User: The target is a KOW domain-containing protein.

Target sequence: MKFTTGKYVEVNGTKFYQGERVQVVSKSGQGYVGRIIDIDDNSIHLNVIGISWEIQAFFDTIEYIGRAE

Starting nanobody, numbered sequentially: QVQLVESVGGLVQPGDSLRLSCAASGPGFDRYSYAWFRQVPGKEREFVSHIYTNRRTRYADSVEGRFTISRDSAKRTVYLQMNTLAPEDTAAYYCAAINNASLARNPRDAVDSWGQGTLVTVSS

Structure prediction before any mutation:
């Protein structure tokens, strides 16, 4: 039996894992949908369709995060 | 705003190594990712390397395996170690502070601050 662990961030009791698609709304009001590619102590890193590089969203700049389909 | 100053570049021979540094002043060093770009006269600035706050790195295909980007938060400095230099690496090299949350299509359009640039010449 093998156990695999992955990175996640927990927000208000909901876990969001590396590899998941999420919608994010920043405190400045900017919104987007991206795939979580890495999670560190204070931010998530995302690939967003149409953007050629990974962006980084610091937790303290996030107003809303939710799962996207 | 972060202000960026690159080290003096130089004239080197093919196969040589050179290390560039980029000193950052101003608030928020740890809130930026940093990149190196380079420019040959008559062409647009091209992406070379990018380092995030958690030290994840990206490289252009043309430099991967030869160049290494690093950052030192205590010294507020970004480095580019360039090994196995070739004449095609001749360019003005620019340090850049990247707005990590920008939705710009390309990172060069997400730059908050550019350094003044430093010339690296690889002769034959």
């Amino acid at each position: 039996m093998k156990f695999t662990t992955g990175k996640y961030v927990e927000v208000n009791g909901t876990k969001f894992y590396q590899g998941e698609r999420v919608q994010v709304v920043s405190k400045s009001g900017q919104g987007y949908v991206g795939r979580i590619i890495d999670i560190d102590d204070n931010s998530i890193h995302l690939n967003v369709i149409g953007i050629s590089w990974e962006i980084q969203a610091f937790f303290d700049t996030i107003e809303y995060i939710g799962r996207a389909e | 705003q972060v202000q960026l100053v690159e080290s003096v570049g130089g004239l080197v021979q093919p196969g040589d190594s050179l290390r560039l540094s980029c000193a950052a002043s101003g608030p928020g060093f740890d809130r930026y990712s940093y990149a190196w770009f380079r420019q040959v006269p008559g062409k647009e600035r091209e992406f070379v390397s990018h380092i995030y706050t958690n030290r994840r790195t990206r490289y252009a295909d043309s430099v991967e395996g030869r160049f290494t980007i690093s950052r030192d938060s205590a010294k507020r400095t970004v480095y580019l170690q360039m090994n196995t230099l070739a004449p095609e690496d001749t360019a003005a090299y620019y340090c850049a502070a990247i707005n990590n949350a920008s939705l710009a299509r390309n990172p060069r359009d997400a730059v908050d601050s550019w350094g003044q640039g430093t010339l690296v010449t690889v002769s034959s």

Nothing here comes from an assay: the structures and all effects on binding are model predictions.

The first round changes the nanobody's arginine 31 to lysine and tyrosine 52 to glutamine. What happens?

Expert: Predicted affinity decreases sharply. In the starting design, Arg31 in CDR1 forms a salt bridge with target Asp60, while Tyr52 in CDR2 lies against target His45 and Glu54 and hydrogen-bonds to the Glu54 backbone. Lysine keeps the charge, but glutamine gives up the ring. The variant has no reliable pose, so the cause is uncertain.

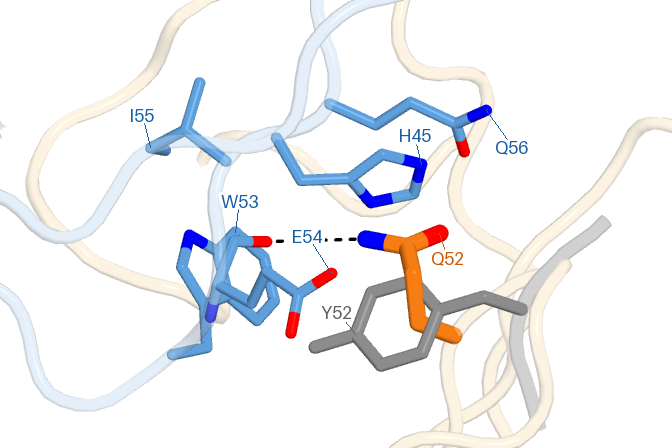
Tyrosine 52 to glutamine near target His45 and Glu54, with the old side chain gray, the new one orange and target residues blue. In every panel, a dashed line is a polar contact in that particular model; a bond that most other predictions lack is treated as absent in the text.

User: What about asparagine 100 to aspartate, serine 102 to glutamate and alanine 104 to asparagine, all in CDR3?

Expert: Predicted binding is weaker. The nanobody shifts, losing Asn100's hydrogen bonds to target Gln56 and Ala104's backbone bond to target Trp53. Its His50 and Ile98 also leave Trp53. Glu102 gains hydrogen bonds to target Ser26 and Ser28, apparently too little compensation.

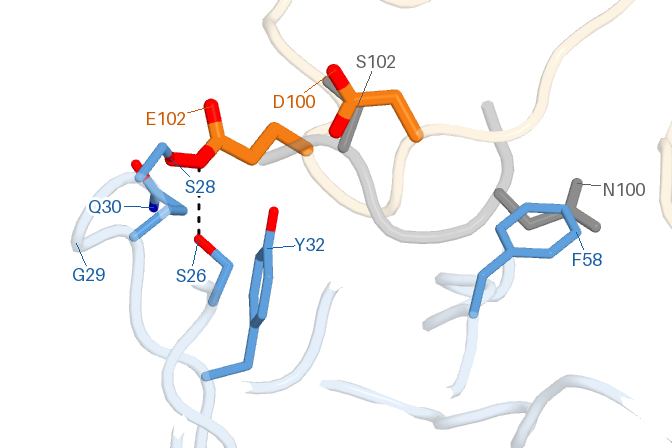
Asparagine 100 to aspartate and serine 102 to glutamate near target Ser26, Ser28 and Phe58, with the old binder overlaid on the new pose.

User: And tyrosine 52 to proline with leucine 103 to asparagine?

Expert: The pair is expected to reduce affinity. Leu103 in CDR3 rests on target Gln30, Tyr32 and Ile51, which a polar amide may suit less well. Proline lacks tyrosine's reach and constrains the backbone. These explanations are tentative, since no dependable complex emerges.

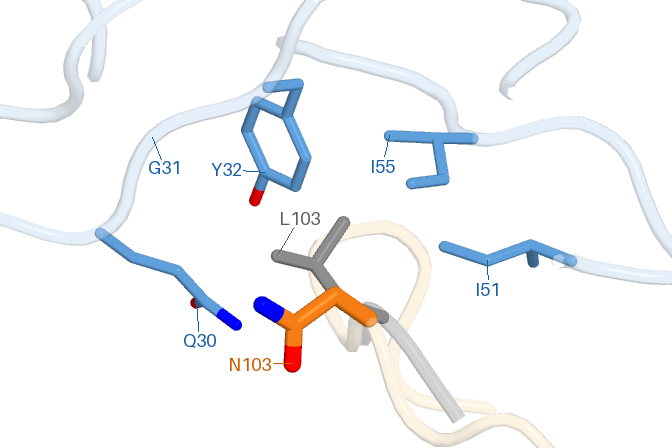
Leucine 103 to asparagine near target Gln30, Tyr32 and Ile51.

User: How do asparagine 54 to arginine and asparagine 100 to tryptophan fare?

Expert: Predicted affinity increases, and this becomes the baseline. Where Asn100 engages only target Gln56, Trp100 fills a largely hydrophobic pocket that includes target Val24, Tyr32, Ile55, Ala57, Phe58 and Ile62. It also hydrogen-bonds to target Thr61 and, through backbone, to Tyr32. In CDR2, Arg54 gives up asparagine's bonds to target Asp38 and His45 and finds no lasting partner. Burying the indole probably drives the gain, though neither edit is tested alone.

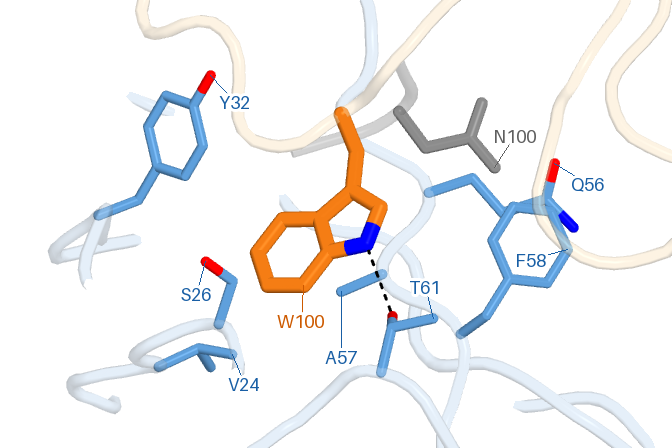
Asparagine 100 to tryptophan among target Val24, Tyr32, Phe58 and Thr61, with the old binder overlaid on the new pose.

User: What follows from proline 107 to threonine and alanine 110 to glutamate?

Expert: They are predicted to be very harmful. Both original CDR3 residues nestle against target Trp53, and neither replacement holds a contact. The nanobody's Ile98 loses that ring too. An exposed tryptophan likely prefers compact, nonpolar neighbors to a hydroxyl and a charge.

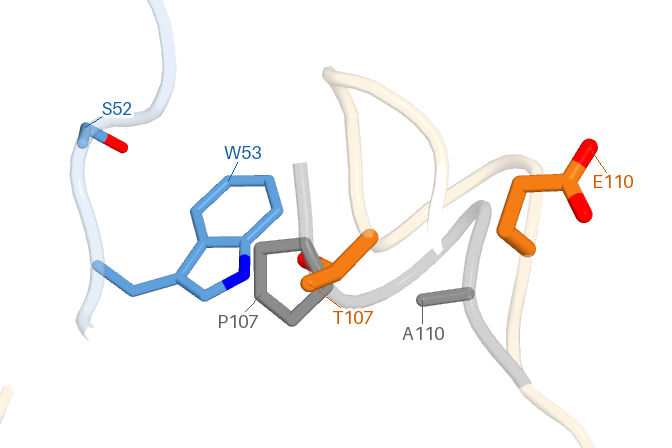
Proline 107 to threonine and alanine 110 to glutamate beside target Ser52 and Trp53.

User: Next come aspartate 30 to valine, histidine 50 to tyrosine and tryptophan 100 to tyrosine.

Expert: Predicted binding is much weaker. Tyr100 regains a backbone bond with target Gln56 and touches Phe58, but misses the rest of the pocket, plausibly the main cost. In CDR2, Tyr50 meets target Trp53 as histidine does. In CDR1, Val30 loses only faint contact with target Asn42 and Phe58.

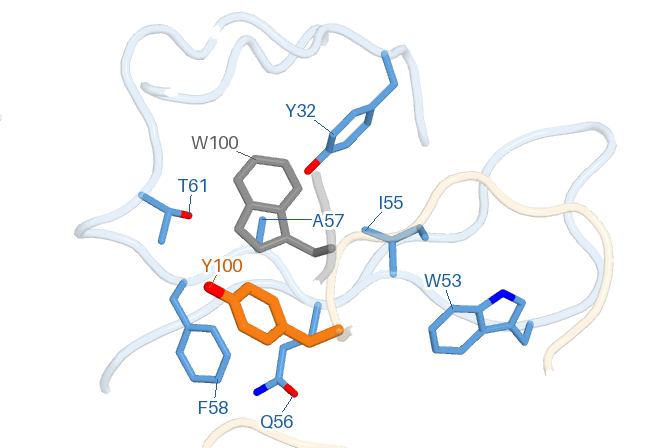
Tryptophan 100 to tyrosine near target Tyr32, Gln56 and Phe58.

User: What about tyrosine 52 to histidine with alanine 104 to tyrosine?

Expert: Expected affinity falls steeply. In the baseline, Tyr52 also lies against target Gln56, and histidine may be too short to span from there to the Glu54 backbone. A bulky ring at 104 could disturb the nanobody's backbone bond to target Trp53. Without a trustworthy pose, neither idea can be checked.

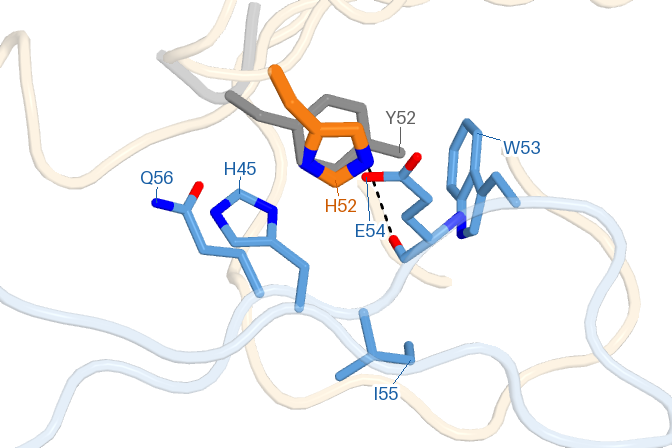
Tyrosine 52 to histidine near target His45, Glu54 and Gln56.

User: Suppose the nanobody takes tyrosine 32 to glycine, tyrosine 52 to tryptophan and arginine 58 to methionine.

Expert: That is predicted to diminish binding greatly. Its Tyr32 in CDR1 only grazes target Phe58, and its Arg58 in CDR2 only grazes target Ser52, so Tyr52 has the most contact to lose. Tryptophan is aromatic but lacks the hydroxyl, and glycine could loosen CDR1. The complex is too uncertain to separate these effects.

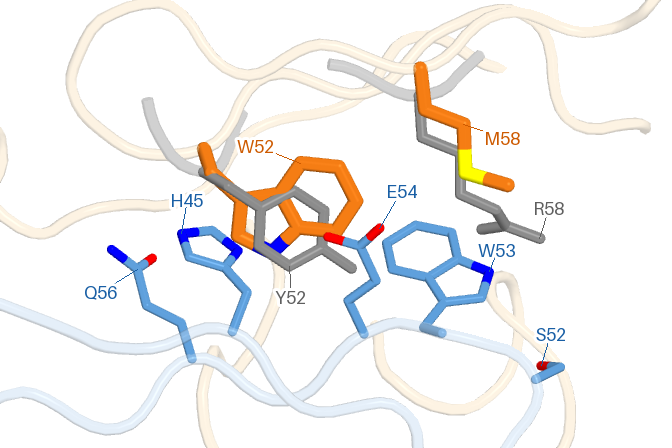
Tyrosine 52 to tryptophan and arginine 58 to methionine near target Ser52, Glu54 and Gln56.

User: And arginine 58 to lysine, leucine 103 to alanine and asparagine 106 to tyrosine?

Expert: The combination is predicted to boost binding and becomes the baseline. Tyr106 in CDR3 trades a hydrogen bond to target Ser52 for packing against it. Ala103 loses leucine's packing on target Tyr32 but keeps the backbone bond to it and the contact with Gln30, so a large side chain seems unnecessary. Lys58 stays marginal. The new ring may help, but no edit is isolated.

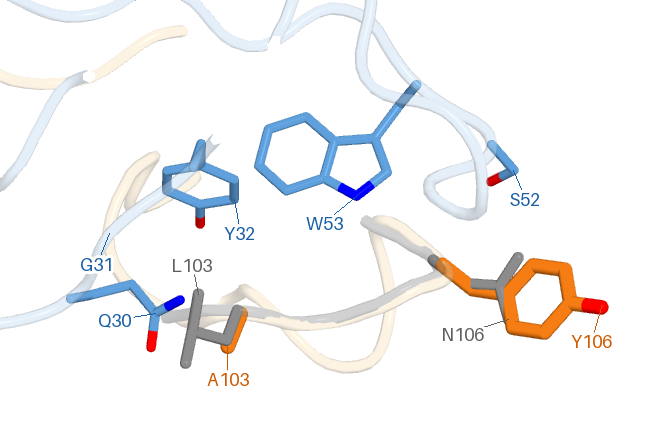
Leucine 103 to alanine and asparagine 106 to tyrosine near target Gln30, Tyr32 and Ser52.

User: What do aspartate 30 to leucine, tyrosine 32 to glycine and tyrosine 52 to leucine do?

Expert: Predicted affinity drops a long way. The two CDR1 residues make little target contact, whereas Tyr52 hydrogen-bonds to the target's Glu54 backbone, which leucine's side chain cannot do. That is a possible cause, though the model cannot place this variant confidently.

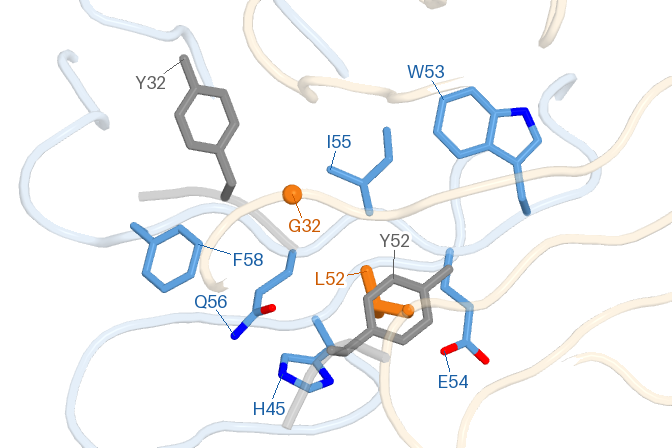
The nanobody's tyrosine 52 to leucine and tyrosine 32 to glycine near target Glu54, Gln56 and Phe58.

User: How about tyrosine 52 to isoleucine, isoleucine 98 to valine and serine 102 to arginine?

Expert: These are expected to reduce affinity strongly. Ile52 still lies against target Glu54 and Gln56 but hydrogen-bonds to neither, suggesting that packing alone is insufficient. Val98 keeps its contact with target Trp53. Arg102 gains a backbone bond to target Tyr32 as Ala103 loses its own, and Trp100 slips off target Phe58.

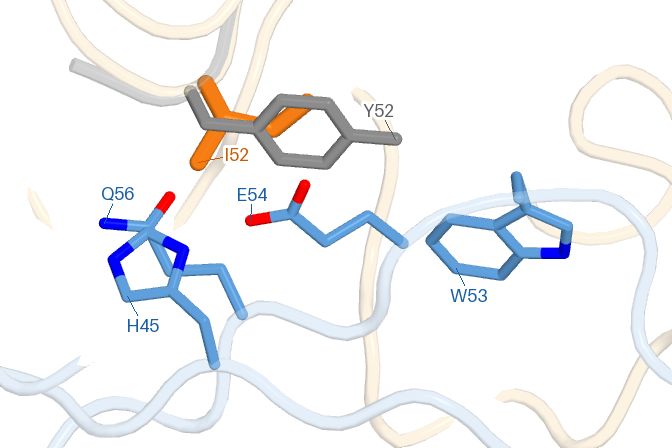
Tyrosine 52 to isoleucine beside target Glu54 and Gln56.

User: Then tyrosine 52 to glycine, alanine 101 to glutamine and alanine 103 to serine?

Expert: Predicted binding is far weaker. Gly52 hardly reaches target Glu54, and Ser103 lets go of target Gln30 and Tyr32, although Gln101 in CDR3 picks up target Ser26, Ser28 and Thr61. The nanobody moves, bringing its framework Phe37 and Phe47 onto target Trp53. Losing Tyr52 may remove a brace for the baseline orientation.

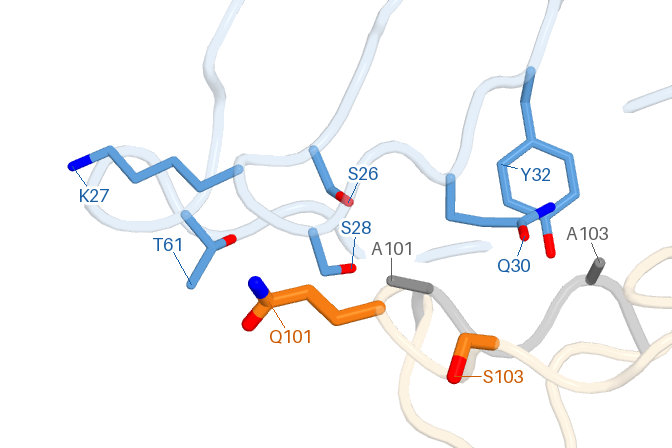
Alanine 101 to glutamine and alanine 103 to serine near target Ser26, Ser28, Gln30 and Thr61.

User: What happens with asparagine 99 to arginine and proline 107 to asparagine?

Expert: The pair is predicted to be very harmful. Asn99 in CDR3 only brushes target Trp53, whereas Arg99 forms a salt bridge with target Asp60 and touches Thr61. However, Arg31 loses its contact with that threonine, and Asn107 leaves Trp53. As with threonine at 107, a polar residue seems a poor substitute for proline against the indole.

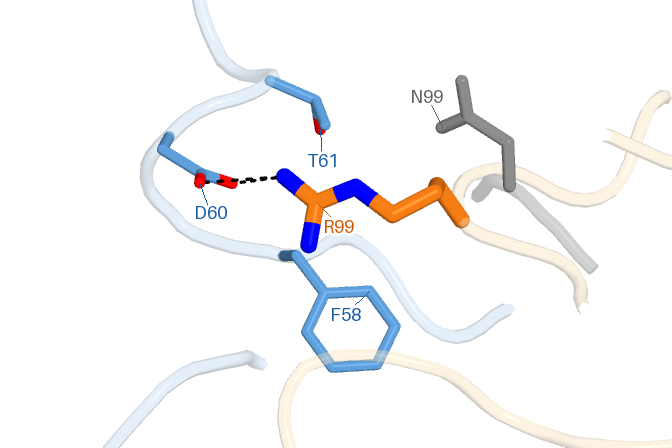
Asparagine 99 to arginine near target Asp60 and Thr61, with the old binder overlaid on the new pose.

User: And tyrosine 52 to tryptophan, threonine 53 to aspartate and asparagine 99 to lysine?

Expert: Predicted affinity decreases substantially. Thr53 in CDR2 sits loosely by target Asp40, where aspartate could be repelled, and tryptophan may fit Tyr52's place poorly. Asn99 has little contact to lose. No convincing pose is available to confirm a cause.

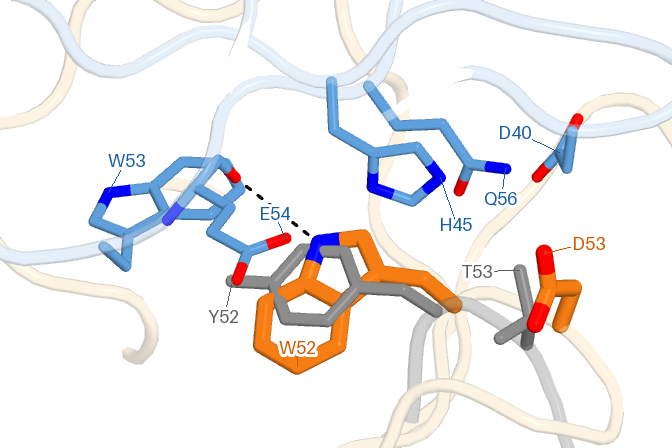
Tyrosine 52 to tryptophan and threonine 53 to aspartate near target Asp40, His45 and Glu54.

User: What about tyrosine 52 to glycine with arginine 105 to glutamine?

Expert: This is predicted to diminish binding. Arg105 in CDR3 hydrogen-bonds to the target's Gly50 backbone and pairs backbones with target Ser52. Neither Gln105 nor Gly52 keeps a stable contact. The nanobody again shifts its framework phenylalanines onto target Trp53, which fits a bracing role for Tyr52.

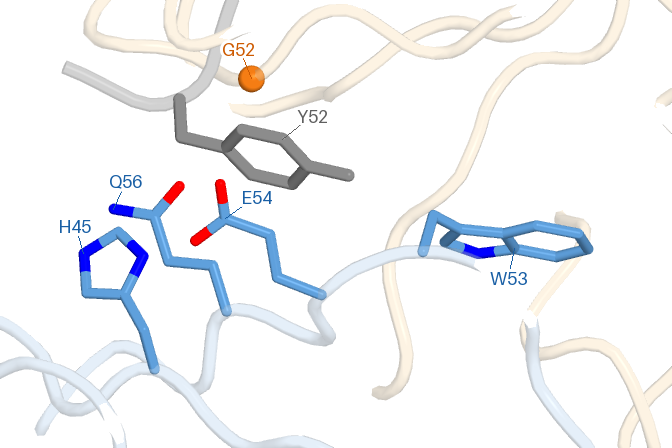
Tyrosine 52 to glycine near target Glu54 and Gln56.

User: How do tryptophan 100 to histidine and alanine 104 to glycine fare?

Expert: Expected affinity is much lower. Histidine is smaller and more polar, so it probably fills Trp100's pocket poorly. Glycine may loosen the nanobody backbone that bonds to target Trp53. Both are inferences, as the variant's placement is unreliable.

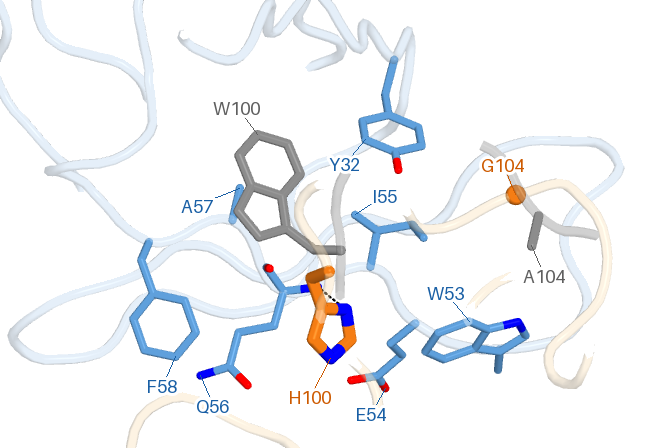
Tryptophan 100 to histidine and alanine 104 to glycine near target Tyr32, Trp53 and Phe58.

User: And aspartate 30 to asparagine with tyrosine 32 to histidine?

Expert: They are predicted to be helpful and join the baseline. Before and after, the nanobody's residue 30 only skims target Asn42 and Phe58, and its residue 32 skims Phe58. Removing a negative charge could suit this acidic target, but the contacts do not explain the gain.

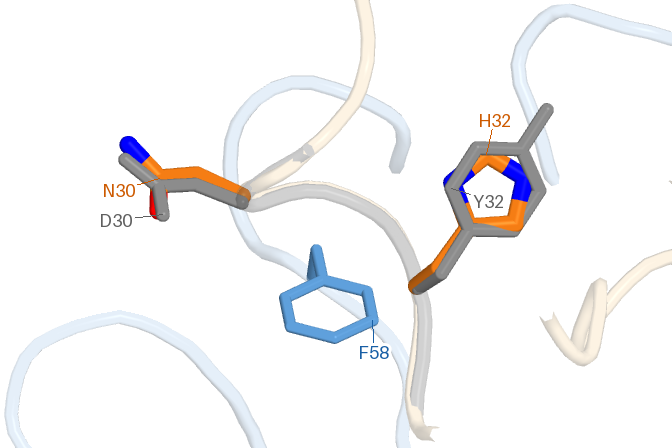
The nanobody's aspartate 30 to asparagine and tyrosine 32 to histidine beside target Phe58.

User: Which design is best overall, and what does this target want?

Expert: The best is that latest baseline, with a confidently modelled interface and much stronger predicted binding than the start. It carries Asn30, His32, Arg54, Lys58, Trp100, Ala103 and Tyr106.

Final sequence: QVQLVESVGGLVQPGDSLRLSCAASGPGFNRHSYAWFRQVPGKEREFVSHIYTRRRTKYADSVEGRFTISRDSAKRTVYLQMNTLAPEDTAAYYCAAINWASAARYPRDAVDSWGQGTLVTVSS

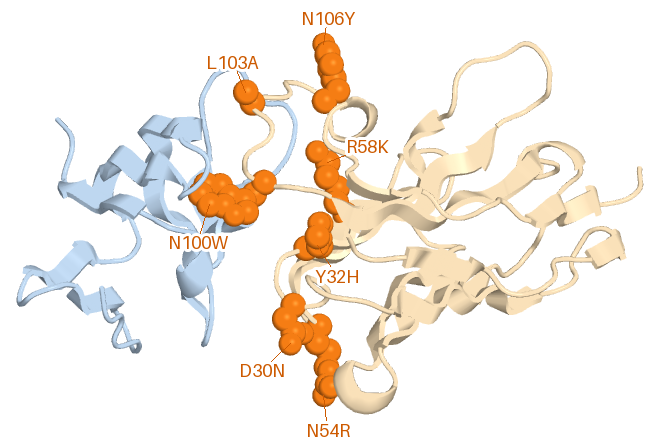
The whole final complex, with the target pale blue, the binder pale orange and side chains that differ from the start as orange spheres.

The predictions favor tryptophan at nanobody position 100, filling the pocket around target Val24, Tyr32 and Phe58. They favor tyrosine at 52, combining packing with a hydrogen bond to the target's Glu54 backbone. Every variant replacing either residue fares worse, though always alongside other edits.

Target Trp53 is best surrounded by the nanobody's His50 and the nonpolar Ile98, Pro107 and Ala110. Nearby, the favored CDR3 keeps small alanines at 103 and 104, backbone bonds to target Tyr32, Ser52 and Trp53, Arg105 reaching target Gly50, and Tyr106 against Ser52. Positive charges meet the target's acids, with Arg31 at Asp60 and Arg56 at Asp38 and Glu54.

The predictions argue against smaller rings in place of Trp100, substitutions at 52, polar replacements at 107 and 110, and gaining peripheral hydrogen bonds or salt bridges at the expense of these central contacts.